The antibody Fv followed here covered a helical surface of the DNA-directed RNA polymerase specialized sigma subunit, a sigma24-like protein. Aromatic and aliphatic side chains lay there among glutamates, lysines and polar amides. All structures and binding effects below were computed, and however plausible, none was measured.

Target sequence: MSLETEFLQQIEKHKGVIFKISKMYMDNKNDQEDLFQEIIYQAWKSYPSFQGKSLFSTWLYRVALNTSIVFLRSDKKKINTSDIELSTINKRVENNDVEQQQLELMYKAIQKLGAIDKALIFYYLEDYSGKEIAAQMGITEVNVRVKLTRAKQKLKTLINELITQQ

Starting Fv: VH: QVQLVQSGAEVKKPGSSVKVSCKASGYTFTSYRISWVRQAPGQGLEYLGIINPFSDNINYNEKFKGRVTITADKSTSTAYMELSSLRSEDTAVYYCARGGYGYFPYDGGLDVWGQGTMVTVSS VL: DVVMTQSPLSLPVTLGQPASISCRSSQSLVDDKGFTYLYWFQQRPGQSPRRLIYKVSNRDSGVPDRFSGSGSGTDFTLKISRVEAEDVGVYYCMQGVQFPYTFGQGTKLEIK

A model of the two together, with the target as the first chain:
Amino acid sequence: MSLETEFLQQIEKHKGVIFKISKMYMDNKNDQEDLFQEIIYQAWKSYPSFQGKSLFSTWLYRVALNTSIVFLRSDKKKINTSDIELSTINKRVENNDVEQQQLELMYKAIQKLGAIDKALIFYYLEDYSGKEIAAQMGITEVNVRVKLTRAKQKLKTLINELITQQ
Amino acid sequence: QVQLVQSGAEVKKPGSSVKVSCKASGYTFTSYRISWVRQAPGQGLEYLGIINPFSDNINYNEKFKGRVTITADKSTSTAYMELSSLRSEDTAVYYCARGGYGYFPYDGGLDVWGQGTMVTVSS
Amino acid sequence: DVVMTQSPLSLPVTLGQPASISCRSSQSLVDDKGFTYLYWFQQRPGQSPRRLIYKVSNRDSGVPDRFSGSGSGTDFTLKISRVEAEDVGVYYCMQGVQFPYTFGQGTKLEIK
């Protein structure tokens, strides 16, 4: 089995989570797809040096989040394309699914967080321990505890603000 | 085996709509994009649009001025293309074709094509 | 839109002789990572298009090795080293760098 085939088989197992990360970092479908593709490219470029010292998923999520942070910073220099796509893509859908509406609100709130807070929330939602998050992000467990508590509170506040505006 | 099977030929009047189906088999439907391309009699190939069934991201050729609607149903592994406000110049064979996401190492070119659906628009 | 121009549009060839089809794009087909998105398709009479070559020079599985692609930037070539009767049809180049993706006008290959 070729290195390429092996890599793609692993990616197929995890592409749903990688796409979730892209939705957390970008607010329109074209940018989400661009980020998704960039994550796969960066992961492939780094794959020959992956030595199996950790789970593939743990390594991949670190690559994905680091790529997303860099991508978000570069995107902040882009001017005004997202407004047009937001108005075009966000067609009203008649849907009484309360759970779907709550999930969309959560993504909108996450999209308003800073890049580091997004990563903290991702690991929290994936049930990583504070120790594991500290290792992944290169910060202390104490910093994880403080920063995650603040990130969760910011998220709660943002969700409430979005509900009030709706 | 990888296969795209399209719905049968259609004869339509100007101003009506047509919806062509494209049923995929032999591969994971959400791992590839589906493109729609048409060929007027004696003419070359022209892109209508492309859908990513995984993300539901869609791009349309602006030439069709919002007359094209592309959808995908993951539960049936079927893509659809609907062309509205039909004109005689819309008479063509309509193809679906799959391609990768375009990301490395997946290739993004149209590697498997459906058999084509003849749509004839006449008064 | 990126304009793709093929030459020649009609190509009569004697069996067993080489054939060459040129494709020129109105802008570079190279992305920011250095990949070139140029594809070649064959459409035999009465059939759907079939991909022959992807990303300039990569032959698909089941495509005879007498077919080869080359080129860079904006200028590309499909070569058939020895034309066989089954090669009759129309050949299209396509760019995959900028949506809408676009095809050349086609080159009709015929046996003399």
């Amino acid at each position: 089995m070729s290195l390429e085939t092996e890599f793609l088989q692993q990616i197929e197992k995890h592409k749903g989570v990688i796409f979730k990360i892209s939705k957390m970092y970008m607010d329109n479908k074209n940018d989400q797809e661009d980020l998704f593709q960039e994550i796969i490219y960066q992961a492939w470029k780094s794959y020959p040096s992956f030595q199996g010292k950790s789970l593939f998923s743990t390594w991949l999520y670190r690559v994905a989040l680091n790529t997303s942070i860099v991508f978000l910073r570069s995107d902040k220099k882009k001017i005004n394309t997202s407004d047009i796509e937001l108005s075009t893509i966000n067609k009203r859908v008649e849907n009484n699914d309360v759970e779907q509406q709550q999930l969309e609100l959560m993504y909108k709130a996450i999209q308003k967080l800073g890049a580091i807070d997004k990563a903290l929330i991702f690991y929290y939602l994936e049930d990583y321990s504070g120790k594991e998050i500290a290792a992944q992000m290169g910060i202390t467990e104490v910093n994880v505890r403080v920063k995650l508590t603040r990130a969760k509170q910011k998220l709660k506040t943002l969700i409430n603000e979005l509900i009030t505006q709706q | 085996q990888v296969q795209l099977v399209q719905s049968g030929a259609e004869v339509k009047k100007p101003g009506s709509s047509v919806k062509v189906s494209c049923k995929a088999s032999g591969y994971t439907f959400t791992s590839y994009r589906i493109s729609w391309v048409r060929q007027a009699p004696g003419q070359g190939l022209e892109y209508l649009g492309i859908i990513n069934p995984f993300s539901d991201n869609i791009n349309y050729n602006e030439k069709f001025k919002g007359r094209v609607t592309i959808t995908a149903d993951k539960s049936t592994s079927t893509a659809y293309m609907e062309l509205s406000s039909l004109r005689s110049e819309d008479t063509a064979v309509y193809y679906c074709a799959r391609g990768g996401y375009g990301y490395f190492p997946y290739d993004g070119g149209l590697d498997v094509w459906g058999q084509g659906t003849m749509v004839t628009v006449s008064s | 839109d990126v304009v793709m121009t093929q030459s020649p549009l009609s190509l009569p060839v004697t069996l067993g002789q080489p054939a060459s089809i040129s494709c020129r794009s109105s802008q570079s087909l190279v992305d920011d990572k250095g990949f070139t998105y140029l594809y070649w398709f064959q459409q035999r009479p009465g059939q759907s298009p079939r991909r022959l070559i992807y990303k300039v020079s990569n032959r698909d599985s089941g495509v005879p090795d007498r077919f080869s692609g080359s080129g860079s930037g904006t200028d590309f070539t499909l070569k058939i080293s020895r034309v066989e009767a089954e090669d009759v049809g129309v050949y299209y180049c396509m760019q995959g760098v900028q949506f809408p993706y676009t095809f050349g006008q086609g080159t009709k290959l015929e046996i003399k």

Binder residues carry H: for the heavy chain or L: for the light, and target residues have no prefix. Numbering runs sequentially along each chain, without an antibody scheme. Each step mutated the template, meaning the best design so far, which at first was the starting Fv.

Against the template, step 1, H:p.Pro105Lys with L:p.Lys33Leu, likely lost heavily on binding. H:Pro105 in CDR-H3 had rested on Glu4 and Leu8, while L:Lys33 in CDR-L1 had formed a salt bridge with Glu38 and lain against Tyr41. Leucine cannot keep that charge pair, but the variant had no reliable pose, leaving the cause uncertain.

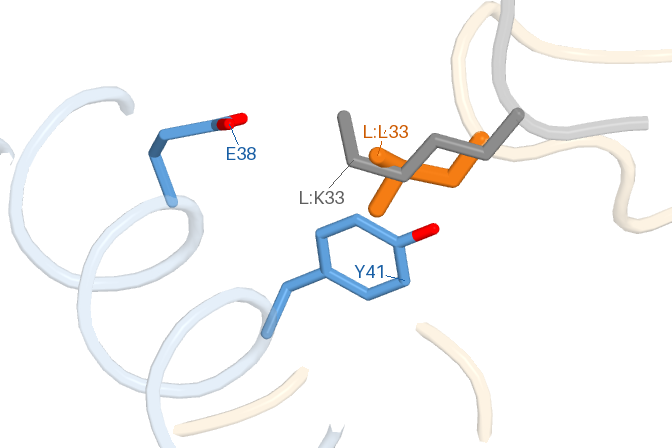
L:p.Lys33Leu is overlaid on the template's pose near Glu38 and Tyr41, with the old side chain gray, the new orange and target residues blue. Only one of the repeated predictions is pictured each time, with dashes for its possible hydrogen bonds; the text counts only contacts that most of the models share.

In step 2, predicted binding for H:p.Ser31Phe with H:p.Tyr103Gln was far below the template's. H:Ser31 in CDR-H1 had hydrogen-bonded to Glu12 and Lys15, and H:Tyr103 in CDR-H3 had leaned on Gln37 and Ile40. The new contacts were unresolved, though phenylalanine lacks serine's hydroxyl and glutamine offers less packing surface than a ring.

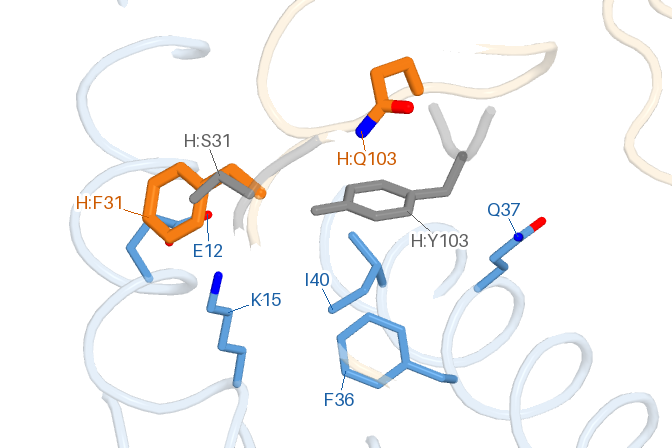
H:p.Tyr103Gln and H:p.Ser31Phe are overlaid on the template's pose near Glu12, Lys15, Gln37 and Ile40.

Bearing H:p.Asn57Arg and H:p.Tyr103Ala, the step 3 binder was predicted to bind far less strongly. H:Asn57 in CDR-H2 had fitted against Lys29 and Glu33 and hydrogen-bonded to Asn30. No dependable pose emerged. A long cation may have suited the neighborhood of Lys29 poorly, and alanine removed the ring that had met Ile40.

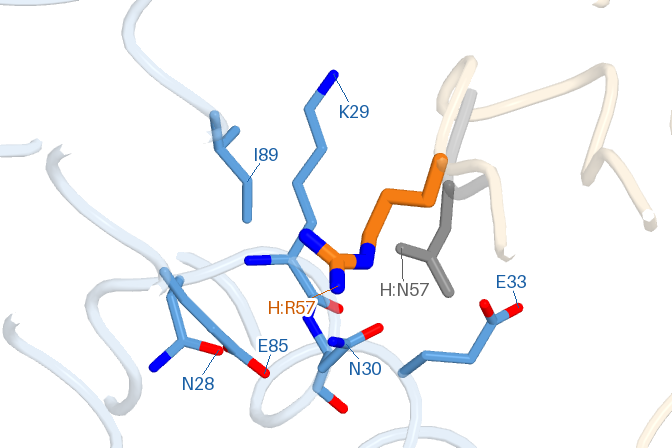
H:p.Asn57Arg is overlaid on the template's pose near Lys29, Asn30 and Glu33.

Step 4 combined H:p.Asn52His and H:p.Tyr103Leu; computed binding was greatly diminished. H:Asn52 in CDR-H2 had both touched and hydrogen-bonded to Glu33, an arrangement that a bulkier imidazole might not reproduce. The variant could not be placed with confidence. Three replacements of H:Tyr103 had now fared badly, although each came with a second mutation.

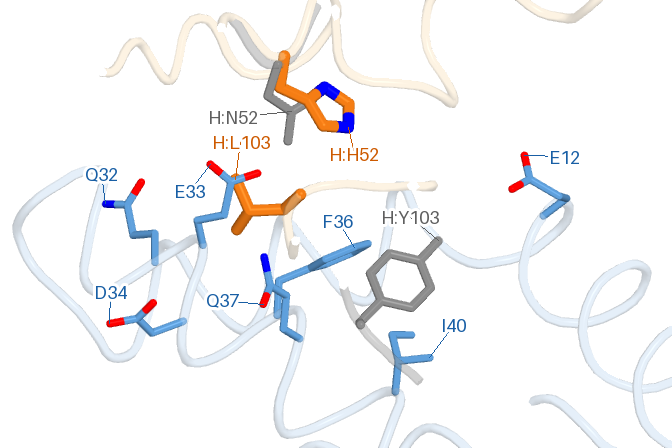
H:p.Tyr103Leu and H:p.Asn52His are overlaid on the template's pose near Glu33, Gln37 and Ile40.

In step 5, H:p.Ser31Asp with H:p.Tyr106Leu was modelled as a strongly affinity-reducing change. Aspartate put a negative charge where serine had bonded to Glu12 and Lys15, so repulsion from the glutamate may have outweighed attraction to the lysine. H:Tyr106 in CDR-H3 had covered Leu8, and the pose was too uncertain to tell whether leucine did likewise.

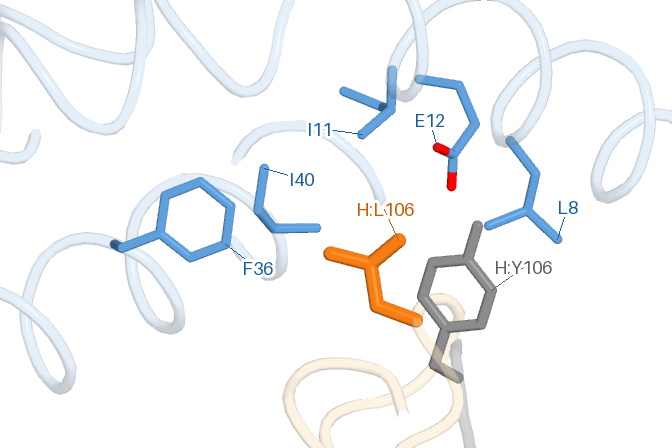
H:p.Tyr106Leu is shown with Leu8, Ile11 and Glu12.

Step 6, H:p.Ser31Asp with L:p.Lys33Arg, was predicted to diminish affinity sharply. Arginine could in principle have preserved the salt bridge to Glu38, which cast suspicion on the aspartate near Glu12. However, arginine is larger and differently shaped than lysine, and no trustworthy structure settled the matter.

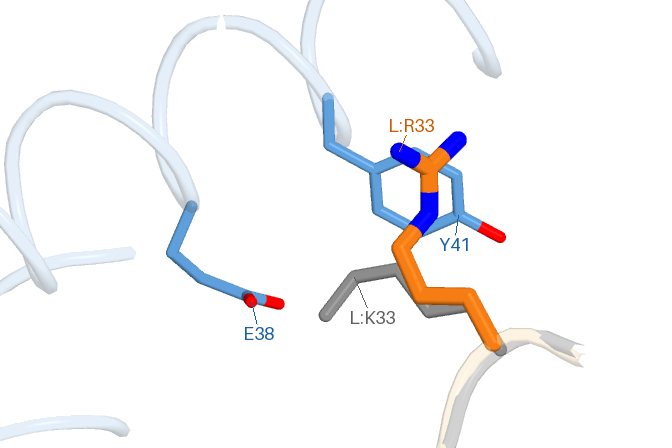
L:p.Lys33Arg is overlaid on the template's pose beside Glu38 and Tyr41.

Against the template, H:p.Phe104Met with L:p.Lys33Tyr likely lost by a wide margin on binding in step 7. H:Phe104 in CDR-H3 had nestled against Tyr41 and Trp44. Flexible methionine may have matched those rings less well, and tyrosine offered Glu38 no positive charge. Without a credible pose, both explanations remained inferences.

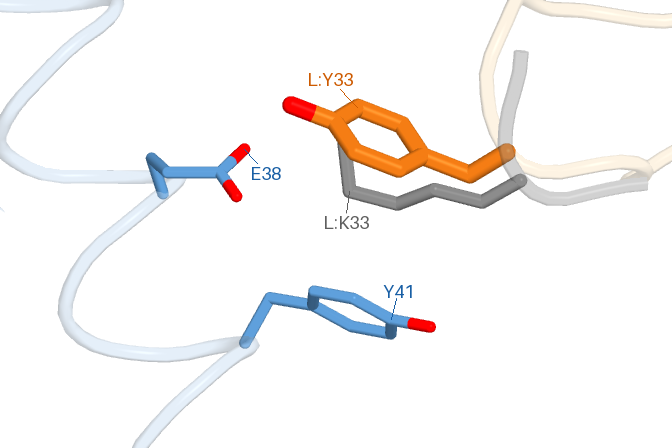
L:p.Lys33Tyr is overlaid on the template's pose beside Glu38 and Tyr41.

In step 8, computed binding for H:p.Tyr106Asp with L:p.Lys33Arg was much weaker than the template's. The contact with Leu8 had been hydrophobic, and a carboxylate is costly to bury against such a surface. The variant's geometry was unresolved, and the arginine replacing Glu38's partner could also have contributed.

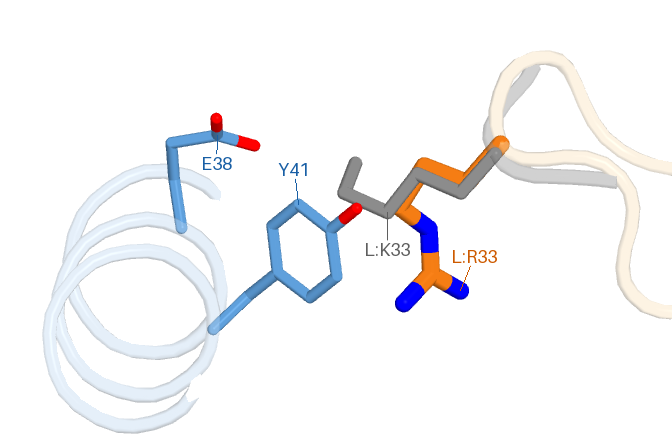
L:p.Lys33Arg appears with Glu38 and Tyr41, superimposed on the template's pose.

With H:p.Ser31Thr and H:p.Phe54Glu, the step 9 binder was expected to bind much less strongly. H:Phe54 in CDR-H2 had sat against Lys15, Phe19 and Phe36. Threonine retained a hydroxyl, so putting a charge beside two aromatic rings seemed the likelier problem, though no reliable pose supported that reading.

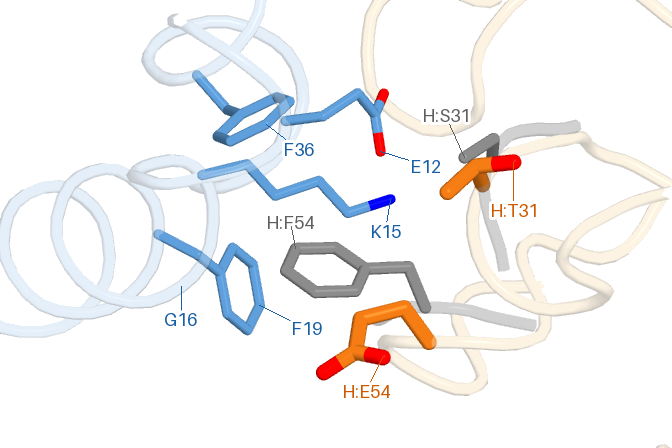
H:p.Phe54Glu and H:p.Ser31Thr are overlaid on the template's pose near Glu12, Lys15, Phe19 and Phe36.

Step 10 combined H:p.Ser55Phe and H:p.Asp107Tyr; computed binding was enhanced. H:Ser55 in CDR-H2 had reached only Phe19, whereas phenylalanine also met Ser22, Gln32, Glu33 and Phe36. Next door, H:Asp56 gained a salt bridge and a backbone hydrogen bond to Lys29. Neither residue at H:107 in CDR-H3 touched the target steadily. Fuller packing was thus a plausible explanation, although the mutations were not tested separately. Both were carried forward in the new template.

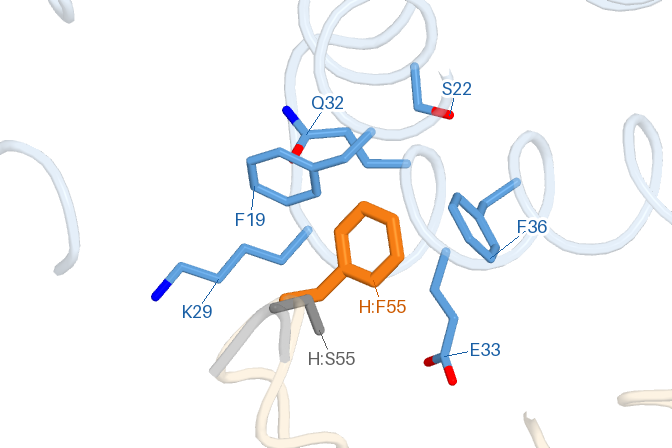
H:p.Ser55Phe is shown with Phe19, Ser22, Lys29, Gln32, Glu33 and Phe36.

In step 11, H:p.Asn57Tyr with H:p.Phe104Val was modelled as a severely affinity-reducing change. In this template, H:Asn57 had touched Lys29 and hydrogen-bonded to Asn30 and Glu33, while H:Phe104 had lain against Glu4 and Trp44. The variant found no convincing pose. Tyrosine may have been too large for the polar site, and valine too short to reach Trp44.

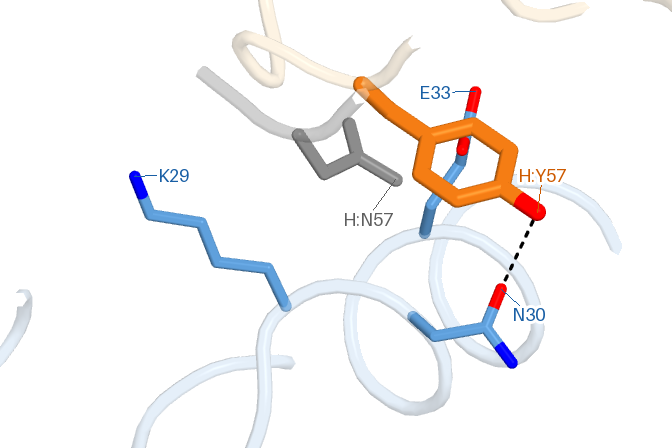
H:p.Asn57Tyr is shown with Lys29, Asn30 and Glu33.

Step 12, H:p.Asn57Arg with H:p.Tyr106Asn, was predicted to diminish affinity greatly. H:Tyr106 had no lasting target contact in this template, so disruption of the H:Asn57 bonds to Asn30 and Glu33 was the simpler inference. That fitted steps 3 and 11, but the new contacts could not be determined.

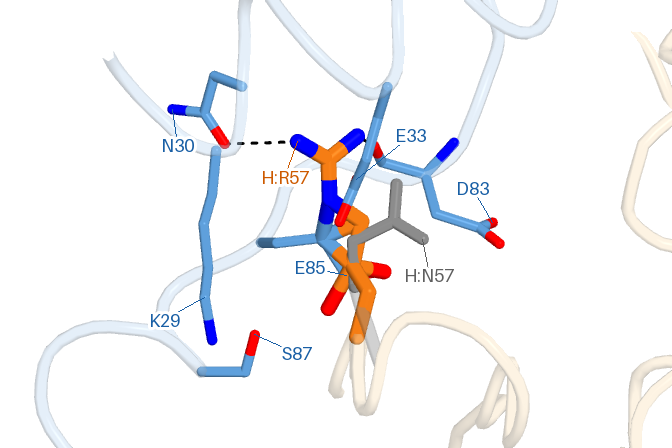
H:p.Asn57Arg is shown with Lys29, Asn30 and Glu33.

Against the template, step 13, H:p.Gly102Leu with H:p.Tyr106His, likely won by a wide margin on binding. H:Gly102 in CDR-H3 had only grazed Leu8 and Ile40, whereas leucine settled against Phe36. The adjacent H:Tyr103 gained packing with Ile11 and Lys15 and a hydrogen bond to Glu12, while H:Ser31 lost its bond to Lys15. H:His106, like the tyrosine before it, made no steady contact. The loop appeared better seated, and either mutation could have helped. This variant became the template.

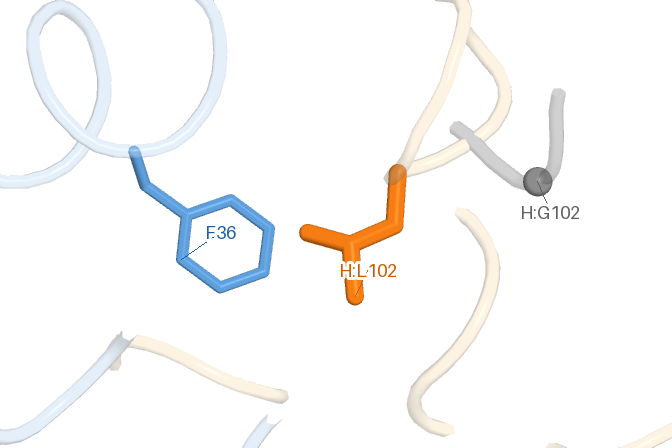
H:p.Gly102Leu is shown beside Phe36, with the previous binder overlaid on the new pose.

In step 14, predicted binding for H:p.Tyr101Leu with H:p.Tyr103Pro fell far below the template's. H:Tyr103 had spanned Leu8, Ile11, Lys15, Phe36 and Ile40 and bonded to Glu12; proline merely brushed Gln37 and Tyr41. At H:101, also in CDR-H3, packing against Leu8 gave way to a backbone hydrogen bond with Gln37. H:Leu102 left Phe36, H:Phe104 left Glu4, and H:Tyr107 lost a bond to Glu4, suggesting a disturbance across the loop. H:Ser31 regained its bond to Lys15, apparently too little to compensate.

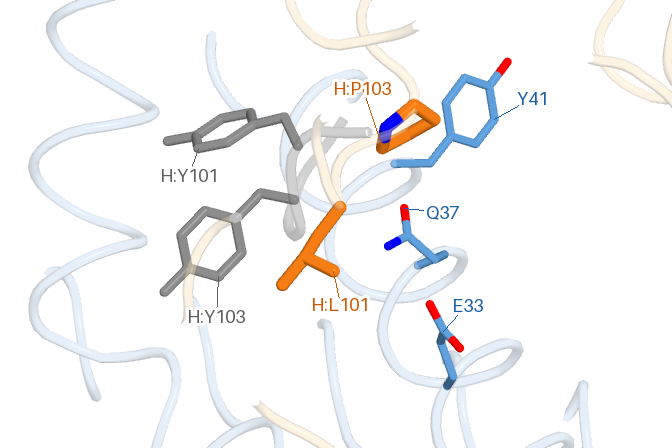
H:p.Tyr103Pro and H:p.Tyr101Leu are shown with Glu33, Gln37 and Tyr41, with the previous binder overlaid on the new pose.

Bearing H:p.Phe55Ser and H:p.Leu102Ala, the step 15 binder was predicted to bind far less strongly. Serine kept Phe19 and hydrogen-bonded to Glu33 but gave up the ring's packing against Gln32, Glu33 and Phe36. Alanine likewise lost Phe36. The pose shifted, breaking the H:Arg33 salt bridge and the H:Asn57 hydrogen bond to Glu33. New bonds from H:Ser31 to Lys15 and H:Tyr101 to Glu12 seemingly could not replace the hydrophobic cover.

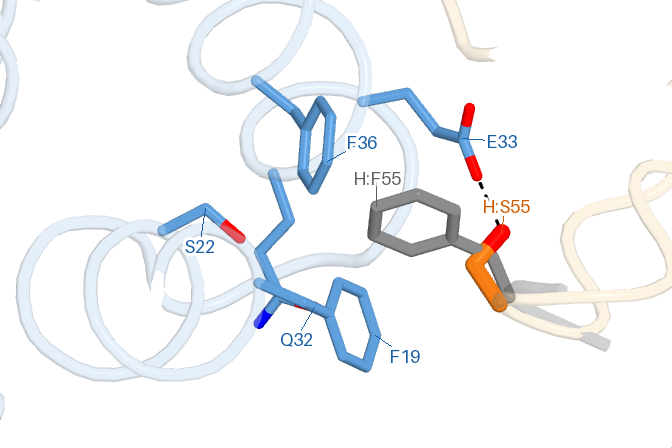
H:p.Phe55Ser is shown with Phe19, Ser22, Gln32, Glu33 and Phe36.

Step 16 combined H:p.Arg33Tyr and H:p.Phe104Ala; computed binding was sharply diminished. At H:33 in CDR-H1, tyrosine touched and hydrogen-bonded to Glu33 but could not form arginine's salt bridge. H:Phe104 had contacted Glu4, Phe7, Leu8, Ile40 and Trp44, none of which alanine held. H:Leu102 slipped off Phe36, and H:Tyr103 traded Leu8 for further contact with Glu12 and Lys15. Lost packing and lost charge pairing may both have mattered.

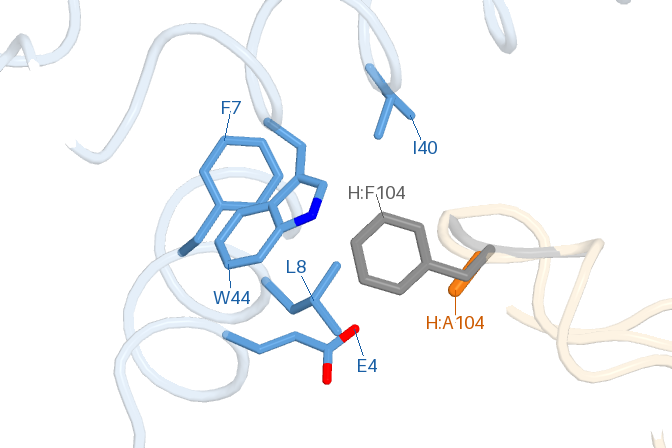
H:p.Phe104Ala is shown with Glu4, Phe7, Leu8, Ile40 and Trp44.

The best design overall came from step 13 and carried H:p.Ser55Phe, H:p.Gly102Leu, H:p.Tyr106His and H:p.Asp107Tyr. It was predicted to bind far better than the starting Fv, with moderate confidence in the modelled interface.

Final Fv: VH: QVQLVQSGAEVKKPGSSVKVSCKASGYTFTSYRISWVRQAPGQGLEYLGIINPFFDNINYNEKFKGRVTITADKSTSTAYMELSSLRSEDTAVYYCARGGYLYFPHYGGLDVWGQGTMVTVSS VL: DVVMTQSPLSLPVTLGQPASISCRSSQSLVDDKGFTYLYWFQQRPGQSPRRLIYKVSNRDSGVPDRFSGSGSGTDFTLKISRVEAEDVGVYYCMQGVQFPYTFGQGTKLEIK

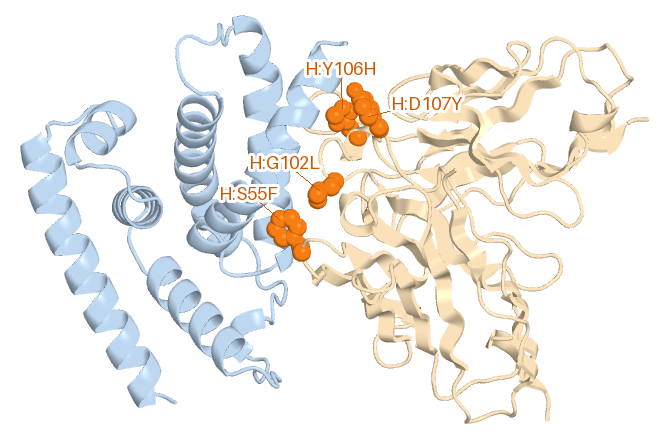
The whole final complex is shown with the target pale blue, the binder pale orange and side chains that differ from the start as orange spheres.

The predictions favored large hydrophobic side chains over the target's nonpolar surface: phenylalanines at H:54 and H:55 against Phe19 and Phe36, leucine at H:102 against Phe36, and phenylalanine at H:104 among Phe7, Leu8, Ile40 and Trp44. Tyrosine at H:103 supplied both broad packing and a hydrogen bond to Glu12. Around this core they favored matched polar partners, with compact amides at H:52 and H:57 facing Glu33 and Asn30, arginine at H:33 for Glu33, and lysine at L:33 for Glu38.

Because mutations came in pairs, each preference remained an inference. On that evidence, the predictions argued against shrinking the core side chains, placing acids against nonpolar patches or beside Glu12, enlarging the asparagines, putting proline at H:103, and giving up the salt bridges.